Substitutions in a minibinder against ribosome-binding factor A

The target was ribosome-binding factor A from Chloroflexota.

Target sequence: MTIKQERAAHLIHNILSDLLMNEVSDPALLGATITDVKVDREIEYADIYVHSLDDMDEVMDGLERANGYLRRELAARTRFRRTPVLHFHWDVAIDHGERIDSILDSLHDTDADDAPSSTENTQESQGIDDDRADDGLG

Starting binder sequence: SKKERKEKIKSELAKTVNKRYGLLADDKYQKVKSYKKKGGSESDIERLERLLKKALGIKSYWLNRIAAVQ

Modelled complex:
Amino acid sequence: MTIKQERAAHLIHNILSDLLMNEVSDPALLGATITDVKVDREIEYADIYVHSLDDMDEVMDGLERANGYLRRELAARTRFRRTPVLHFHWDVAIDHGERIDSILDSLHDTDADDAPSSTENTQESQGIDDDRADDGLG
Amino acid sequence: SKKERKEKIKSELAKTVNKRYGLLADDKYQKVKSYKKKGGSESDIERLERLLKKALGIKSYWLNRIAAVQ
Repeated sequence: MTIKQERAAHLIHNILSDLLMNEVSDPALLGATITDVKVDREIEYADIYVHSLDDMDEVMDGLERANGYLRRELAARTRFRRTPVLHFHWDVAIDHGERIDSILDSLHDTDADDAPSSTENTQESQGIDDDRADDGLG
Repeated sequence: SKKERKEKIKSELAKTVNKRYGLLADDKYQKVKSYKKKGGSESDIERLERLLKKALGIKSYWLNRIAAVQ
């Protein structure tokens, strides 16, 4: 990622966060937080990652309604030759409590003594069952 | 050693939890301050305060879960 892309992403992140905090009155977006911004090499598209502890569908619908307004305000506050198109995404990494649980459960499974016995049977008892048991249902 | 690896994993999880839910909580805290200053509606302020408490509660829950693993 180039320095130009990093600067653009930071600028967009700051401006859009300010707009969501101070200029947007849509109740669906009240709790929306921009967690990350990524731009392509040509700075034609900006991927805006958003999260809220509100309902995802309401937030995402609100962002779609506000997209044109947000892009126009971004254009007014920047000097891009062409203002990037905004693509909003829900930041699913924040919702991954089940993943944290899974990692913590694996640590409990390994709390046996650090004794020299540690070595040989680890793959059989954990990897296979973990993969099949946990992954099948999501 | 296995202990060192476990403690490293716990530390990285705690950093992730603090970053993710800290970001959400900080944003809600700033919004509460802004809405109180500009005279925002009581219901909006109450909703933001509930979201702030929720973010802090989730952060605390996961940090406690991580700390309890031995």

All structures and binding outcomes described here were computed predictions, and none was measured in an experiment.

The starting binder served as the reference, the best design so far, against which a variant was judged. L48F replaced a leucine in the binder's second helix that rested against target L30. The predicted verdict for binding was a large impairment. The phenylalanine still reached L30, but binder Y35, D44 and R47 all stopped packing against it. The larger ring probably crowded a group of side chains that had shared this target leucine.

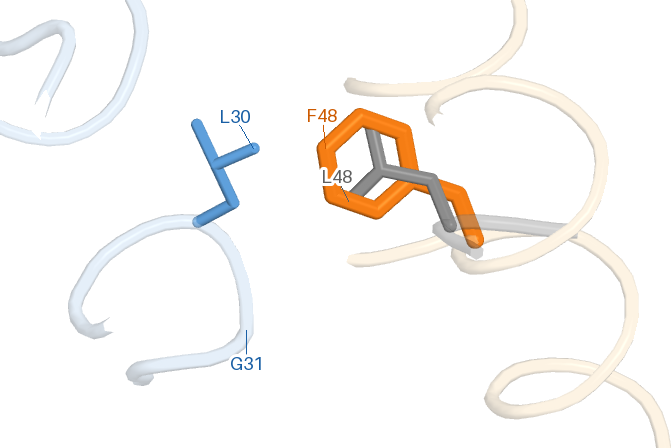
L48F beside target L30 and G31, with the old side chain gray, the new one orange and target residues blue. Each close-up shows one of several predicted models, with close polar atoms joined by dashes; only those that persist from model to model count as bonds in the text.

L23N changed a leucine in the binder's first helix that lay against target T35. When introduced, it was predicted to impair binding severely. The asparagine made no lasting contact, and binder R20 lost its packing against target A93. Threonine offers a methyl group as well as a hydroxyl, so a nonpolar partner may have suited it better.

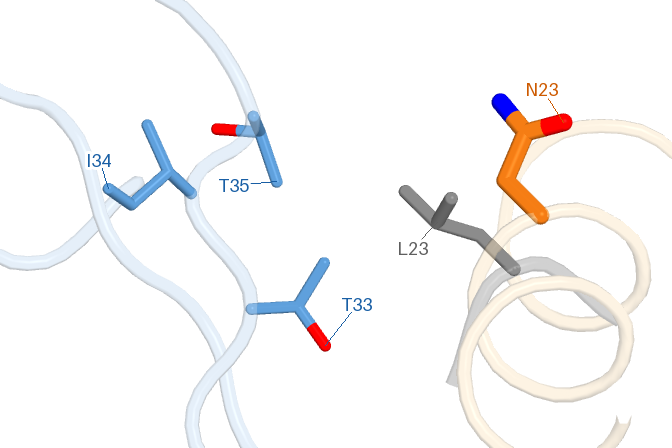
L23N with target T33, I34 and T35.

K28R exchanged a first-helix lysine that packed against target G31 and hydrogen-bonded to both the G31 backbone and target T33. Its modelled effect, relative to the reference, was to reduce binding. Arginine kept the positive charge and all of these interactions, so the contacts did not explain the loss.

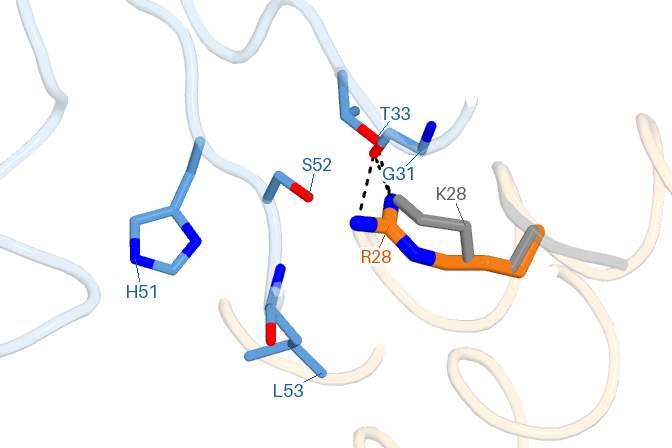
K28R with target G31, T33, H51, S52 and L53.

I66L altered an isoleucine, late in the second helix, that touched target L104. Checked in silico, it looked like a wash, and it was not kept. Leucine met L104 too, suggesting that either branched shape would serve there. Binder K2 gained packing and a backbone hydrogen bond with target T110, without evident benefit.

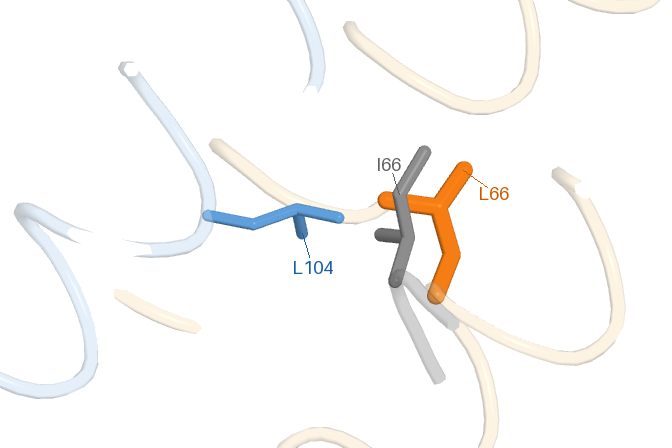
I66L beside target L104.

K6F/R20Y/K54F put aromatic rings in place of three basic residues. Each had packed against a target residue and hydrogen-bonded to its backbone: K6 with L107, R20 with A93 and K54 with L53. R20 had also touched target I94. The combination pushed predicted binding sharply downward. The variant could not be placed reliably on the target, leaving its contacts unknown. Losing long, flexible hydrogen-bond donors was a plausible cause, but no single substitution could be blamed.

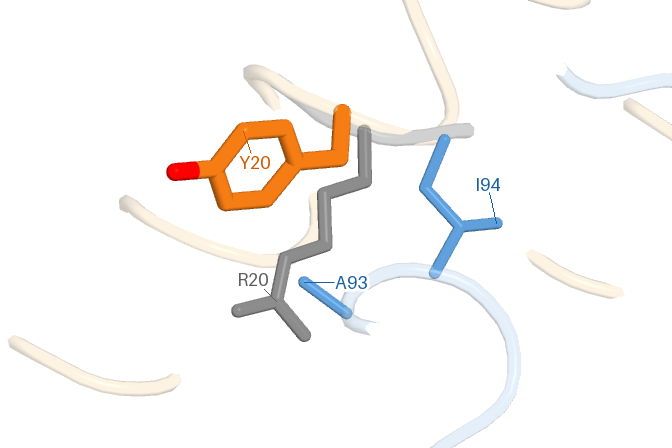
R20Y near target A93 and I94, with the variant laid onto the reference pose.

In K10I/L13Y/D44F, the original K10 only grazed target L107, whereas L13 sat against target I103 and L104, and D44 against target L30. This variant was predicted to bind far less tightly than the reference. No dependable arrangement of the complex emerged. The rings may have been too bulky for the sites at binder positions 13 and 44, although the three changes were not separated.

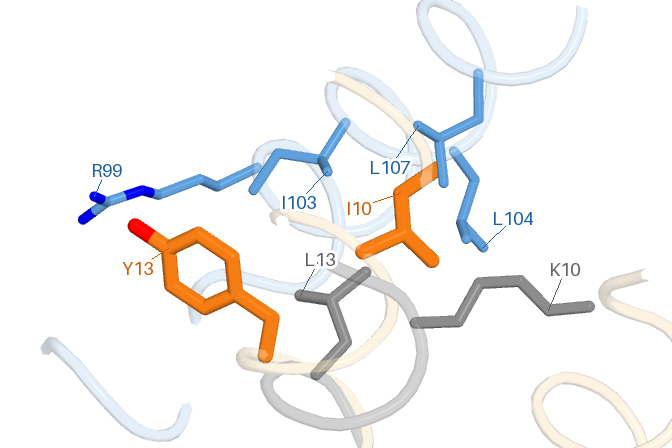
L13Y and K10I near target R99, I103, L104 and L107, laid onto the reference pose.

L51Y enlarged a second-helix leucine that contacted target L53 and D54. With it introduced, the computed verdict was impaired binding. The tyrosine kept those partners, reached target G31 and hydrogen-bonded to D54. However, the binder shifted, separating its R20 from target A93 and its L24 from target L53. Making room for the ring apparently cost more elsewhere than it gained locally.

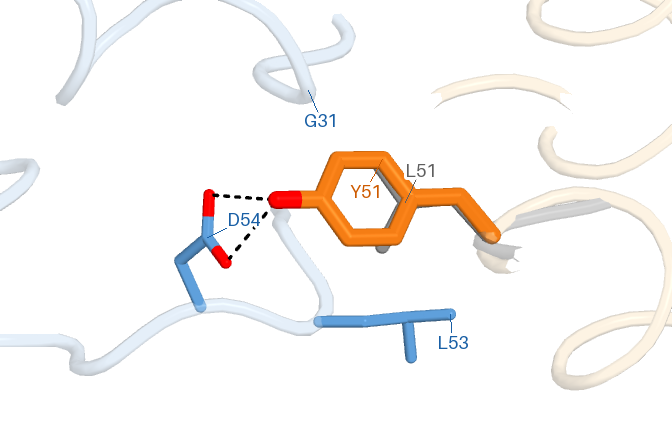
L51Y with target G31, L53 and D54, the old binder laid onto the new pose.

Q30K/Y35W/L48V changed a glutamine that touched target M21, along with a tyrosine and a leucine that both met target L30. Together these substitutions greatly impaired modelled binding. Each new residue kept its predecessor's partner, and binder K31 gained packing against L30. Yet K31 lost its hydrogen bond to the target A32 backbone, and packing lapsed between binder R20 and target A93 and between binder I66 and target L104. Reshaping the group around L30 may have disturbed the fit farther away.

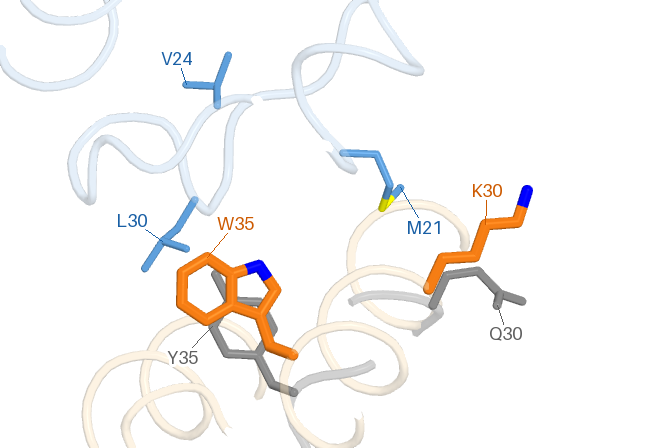
Y35W and Q30K with target M21, V24 and L30.

K2R/S34G/R47P involved a lysine with no regular partner, a serine hydrogen-bonded to target N22, and a well-connected arginine. That arginine bonded to the target P27 backbone, leaned on L30 and formed a salt bridge with D54. What the variant did to predicted binding was reduce it drastically, and its position on the target was uncertain. Proline cannot supply arginine's polar interactions, and both proline and glycine tend to destabilize helices, so the fold itself may have suffered.

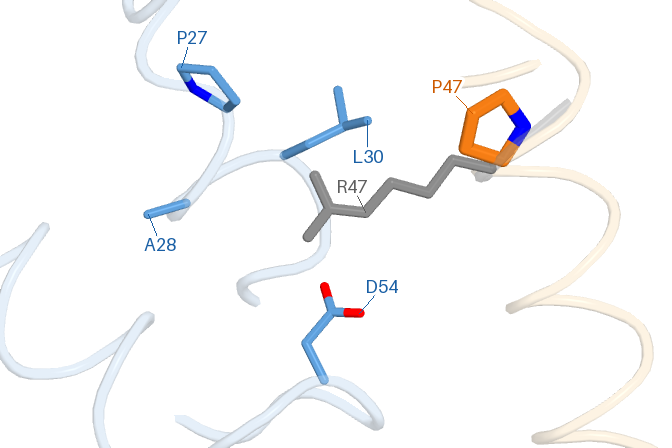
R47P near target P27, A28, L30 and D54, laid onto the reference pose.

L24Y/K31R/S34P fell entirely within the first helix. Binder L24 nestled among target T33, H51, L53 and I94; K31 touched target M21 and bonded to the L30 and A32 backbones; and S34 bonded to target N22. On computation, this looked like a major downgrade. There was no trustworthy model of the new contacts. A proline within the helix and a bulky ring at position 24 were both reasonable suspects.

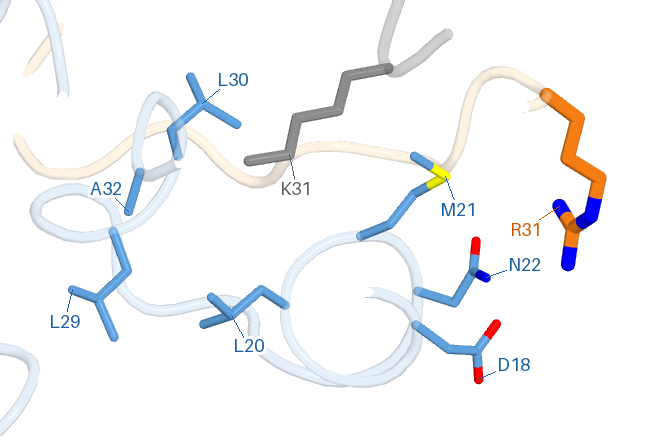
K31R near target M21, N22, L29, L30 and A32, laid onto the reference pose.

S1I/L24F/S34G changed the binder's first residue, which had no stable contact, the leucine among target T33, H51, L53 and I94, and the serine bonded to target N22. These substitutions drove expected binding steeply downward. I1 stayed free, F24 retained the leucine's partners and added target T35, and G34 lost the N22 bond, merely brushing target M21. The cost could have come from the glycine, from a strained fit of the ring, or from both.

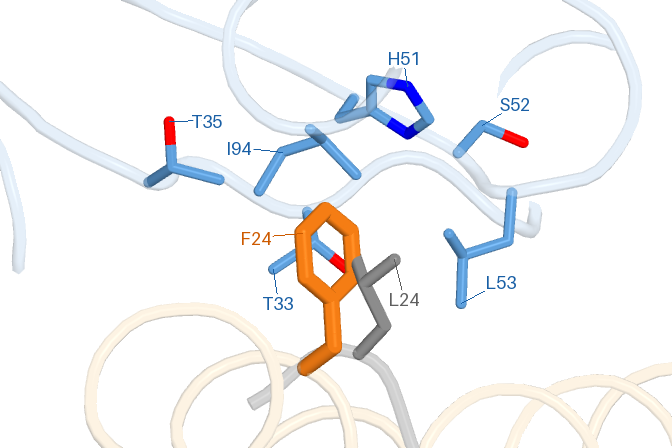
L24F with target T33, T35, H51, S52, L53 and I94.

A55D placed a charge in the second helix, where alanine had scarcely reached target L53. The variant was computed to bind about as tightly as the reference and was not retained. Aspartate was just as peripheral, which probably explained the tolerance, even though binder R20, L24 and L51 lost packing with target A93, L53 and D54, respectively.

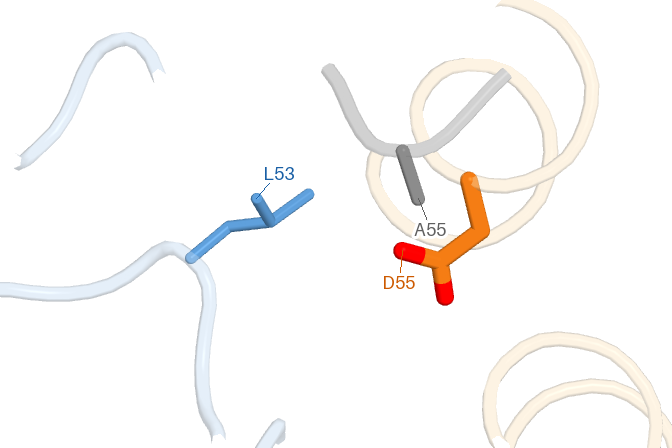
A55D beside target L53.

L24V/D44E/L51I made three conservative changes. L24 had contacted target T33, H51, L53 and I94, D44 had met target L30, and L51 had lain against target L53 and D54. The predicted verdict was a severe impairment, with no convincing bound arrangement. Valine and isoleucine branch close to the backbone and favor helices less than leucine does, and valine is also shorter. Either leucine might therefore have been hard to replace, though D44E could also have contributed.

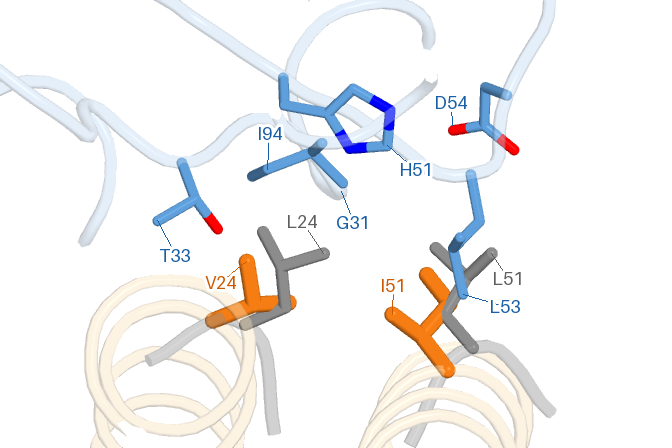
L24V and L51I with target G31, T33, H51, L53, D54 and I94.

K28M replaced the lysine that lay against target G31 and hydrogen-bonded to its backbone and to target T33. When introduced into the binder, it improved predicted binding, and this variant became the reference. Methionine kept the G31 packing but made neither hydrogen bond. Partly burying a charge means stripping away water, a cost those bonds may not have repaid. That reading also fitted K28R, which kept both charge and bonds and fared worse.

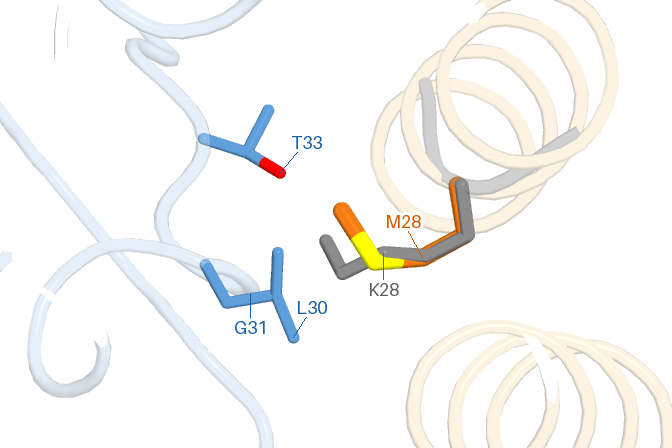
K28M with target L30, G31 and T33.

K54W, made in the K28M background, replaced a second-helix lysine that rested on target L53. Relative to the reference, it reduced modelled binding greatly. The binder could no longer be positioned with any certainty. A rigid indole may not have fitted where a slender, flexible chain had lain. The earlier variant containing K54F was consistent with this, although it carried other changes.

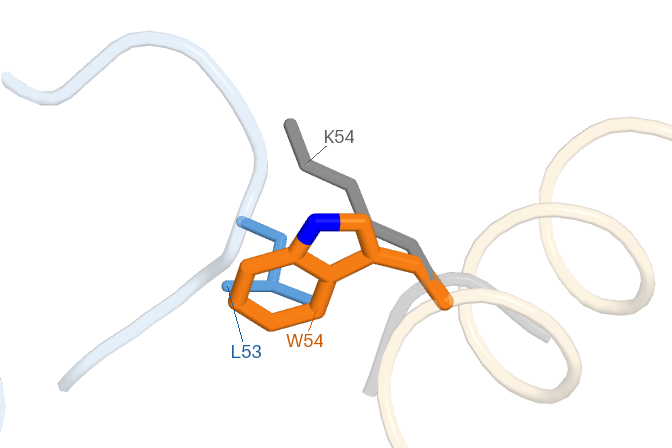
K54W beside target L53, laid onto the reference pose.

R20N/S41P/V69I changed three widely spaced positions. R20 bonded to the target A93 backbone and touched A93 and I94, S41 sat between the helices without a steady partner, and V69, in the tail, met target L104 and L107. Checked in silico, it looked like an upgrade, and all three substitutions joined K28M in the reference.

N20 kept the backbone bond and the I94 contact, P41 remained unengaged, and I69 lay against target L107 and H108. Binder K2 gained a bond to the target T110 backbone, while binder Y21 lost its bond and packing with I94. A less floppy side chain at 20, a stiffer loop or better tail packing could each have helped, but none was tested alone.

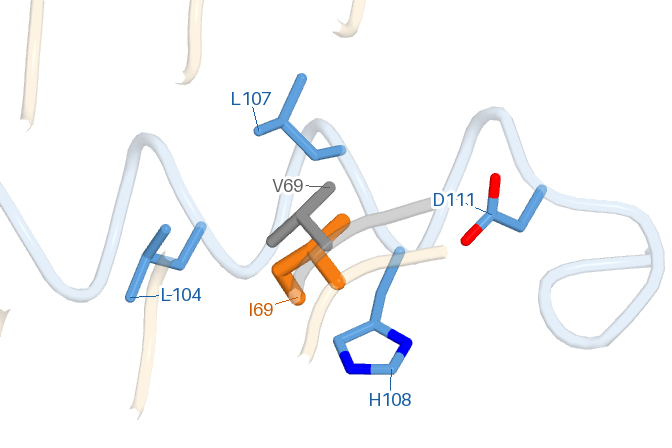
V69I with target L104, L107, H108 and D111.

In I9L/L24Q/I69L, the outgoing I9 touched target L107, L24 sat among target T33, H51, L53 and I94, and I69 met target L107 and H108. The set pushed computed binding far downward. L9 added target I103, and L69 traded H108 for L104. Q24 hydrogen-bonded to H51 but gave up L53 and I94, while binder K2 and N20 lost their bonds to target T110 and A93. A polar amide in a largely nonpolar site seemed the likeliest cause, though it was not isolated.

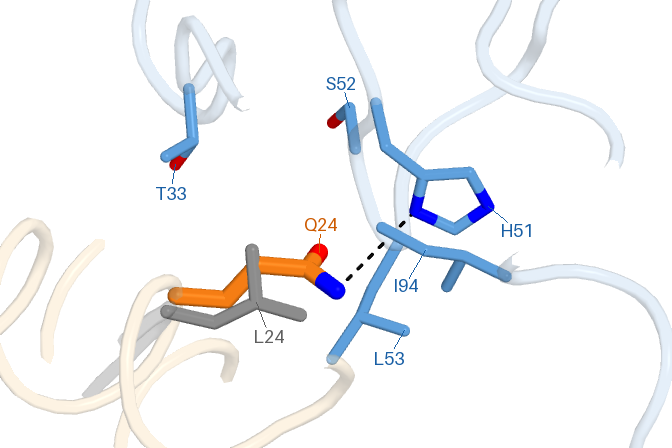
L24Q with target T33, H51, S52, L53 and I94.

D27S/R47E/Q70E replaced an aspartate that packed and hydrogen-bonded with target T33, the arginine that engaged target P27, L30 and D54, and a terminal glutamine that skimmed target D111. The variant was expected to bind less tightly than the reference. S27 preserved the T33 interactions, and E70 stayed marginal. E47 still touched L30 but lost the P27 bond and set a negative charge beside D54. Turning a salt bridge into repulsion was the probable cost, despite a new bond from binder K31 to the target L29 backbone.

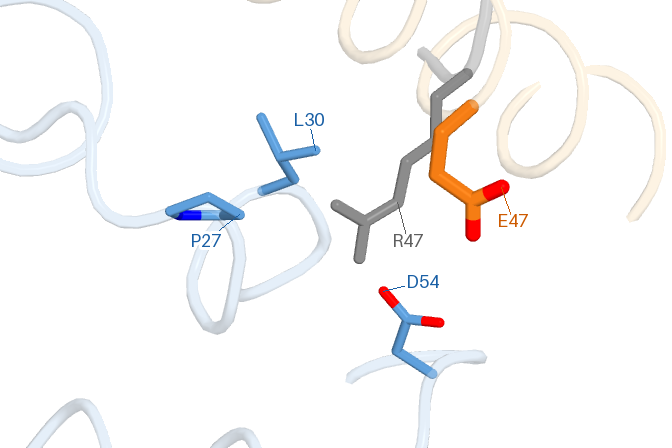
R47E with target P27, L30 and D54.

Y21R/L24I/D27N altered successive turns of the first helix. Y21 lay at the fringe of target I94, D95 and H96, L24 contacted target T33, H51, L53 and I94, and D27 packed and bonded with T33. The modelled verdict was a large impairment. R21 bonded to the I94 backbone, but I24 kept only H51 and I94, and N27 lost the T33 hydrogen bond. Binder L51 and I58 also came away from L53, and N20 lost its bond to target A93. The changes together appeared to loosen the middle of the interface.

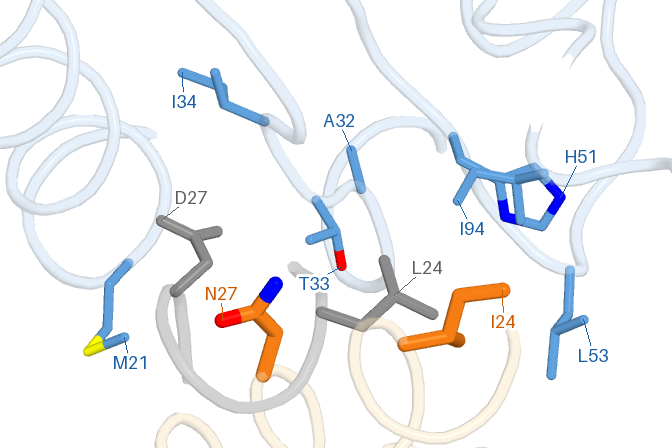
L24I and D27N with target M21, A32, T33, I34, H51, L53 and I94.

The best design overall carried R20N/K28M/S41P/V69I. It was predicted to bind far better than the starting binder, and its interface was modelled with confidence.

Final binder sequence: SKKERKEKIKSELAKTVNKNYGLLADDMYQKVKSYKKKGGPESDIERLERLLKKALGIKSYWLNRIAAIQ

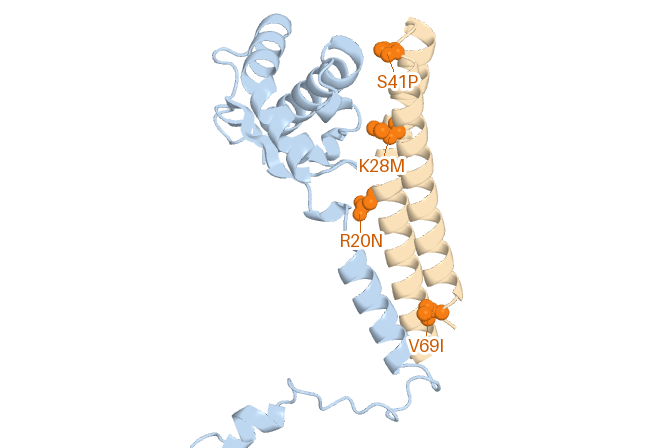
The final complex, with the target pale blue, the binder pale orange and side chains that differ from the start as orange spheres.

Taken together, the predictions favored a binder with closely fitted aliphatic side chains at its center. Binder L24 lay among target T33, H51, L53 and I94, with L23 on target T35 and L51 and I58 on target L53. Asparagine at 23 and tyrosine at 51 each lowered predicted binding, and every variant replacing L24 fared much worse, although all carried other substitutions. At binder position 28, facing target G31, neutral methionine was preferred to lysine or arginine.

On one side, the favored design surrounded target L30 with binder Y35, D44, R47 and L48, kept the positive R47 beside target D54, and made hydrogen bonds through D27, K31 and S34. On the other, binder I9, L13, W62 and I69 covered the largely nonpolar face of the target helix from G97 to H108, while binder N20 bonded to the target A93 backbone and R65 paired with target D101. Several of these roles rested on the modelled structure alone.

The predictions tolerated A55D and I66L but disfavored aromatic rings at binder positions 48, 51 and 54. Less directly, through combined substitutions, they argued against a negative charge at 47 and against proline or glycine within the helices. They generally favored preserving the fit of the whole interface over adding a local contact.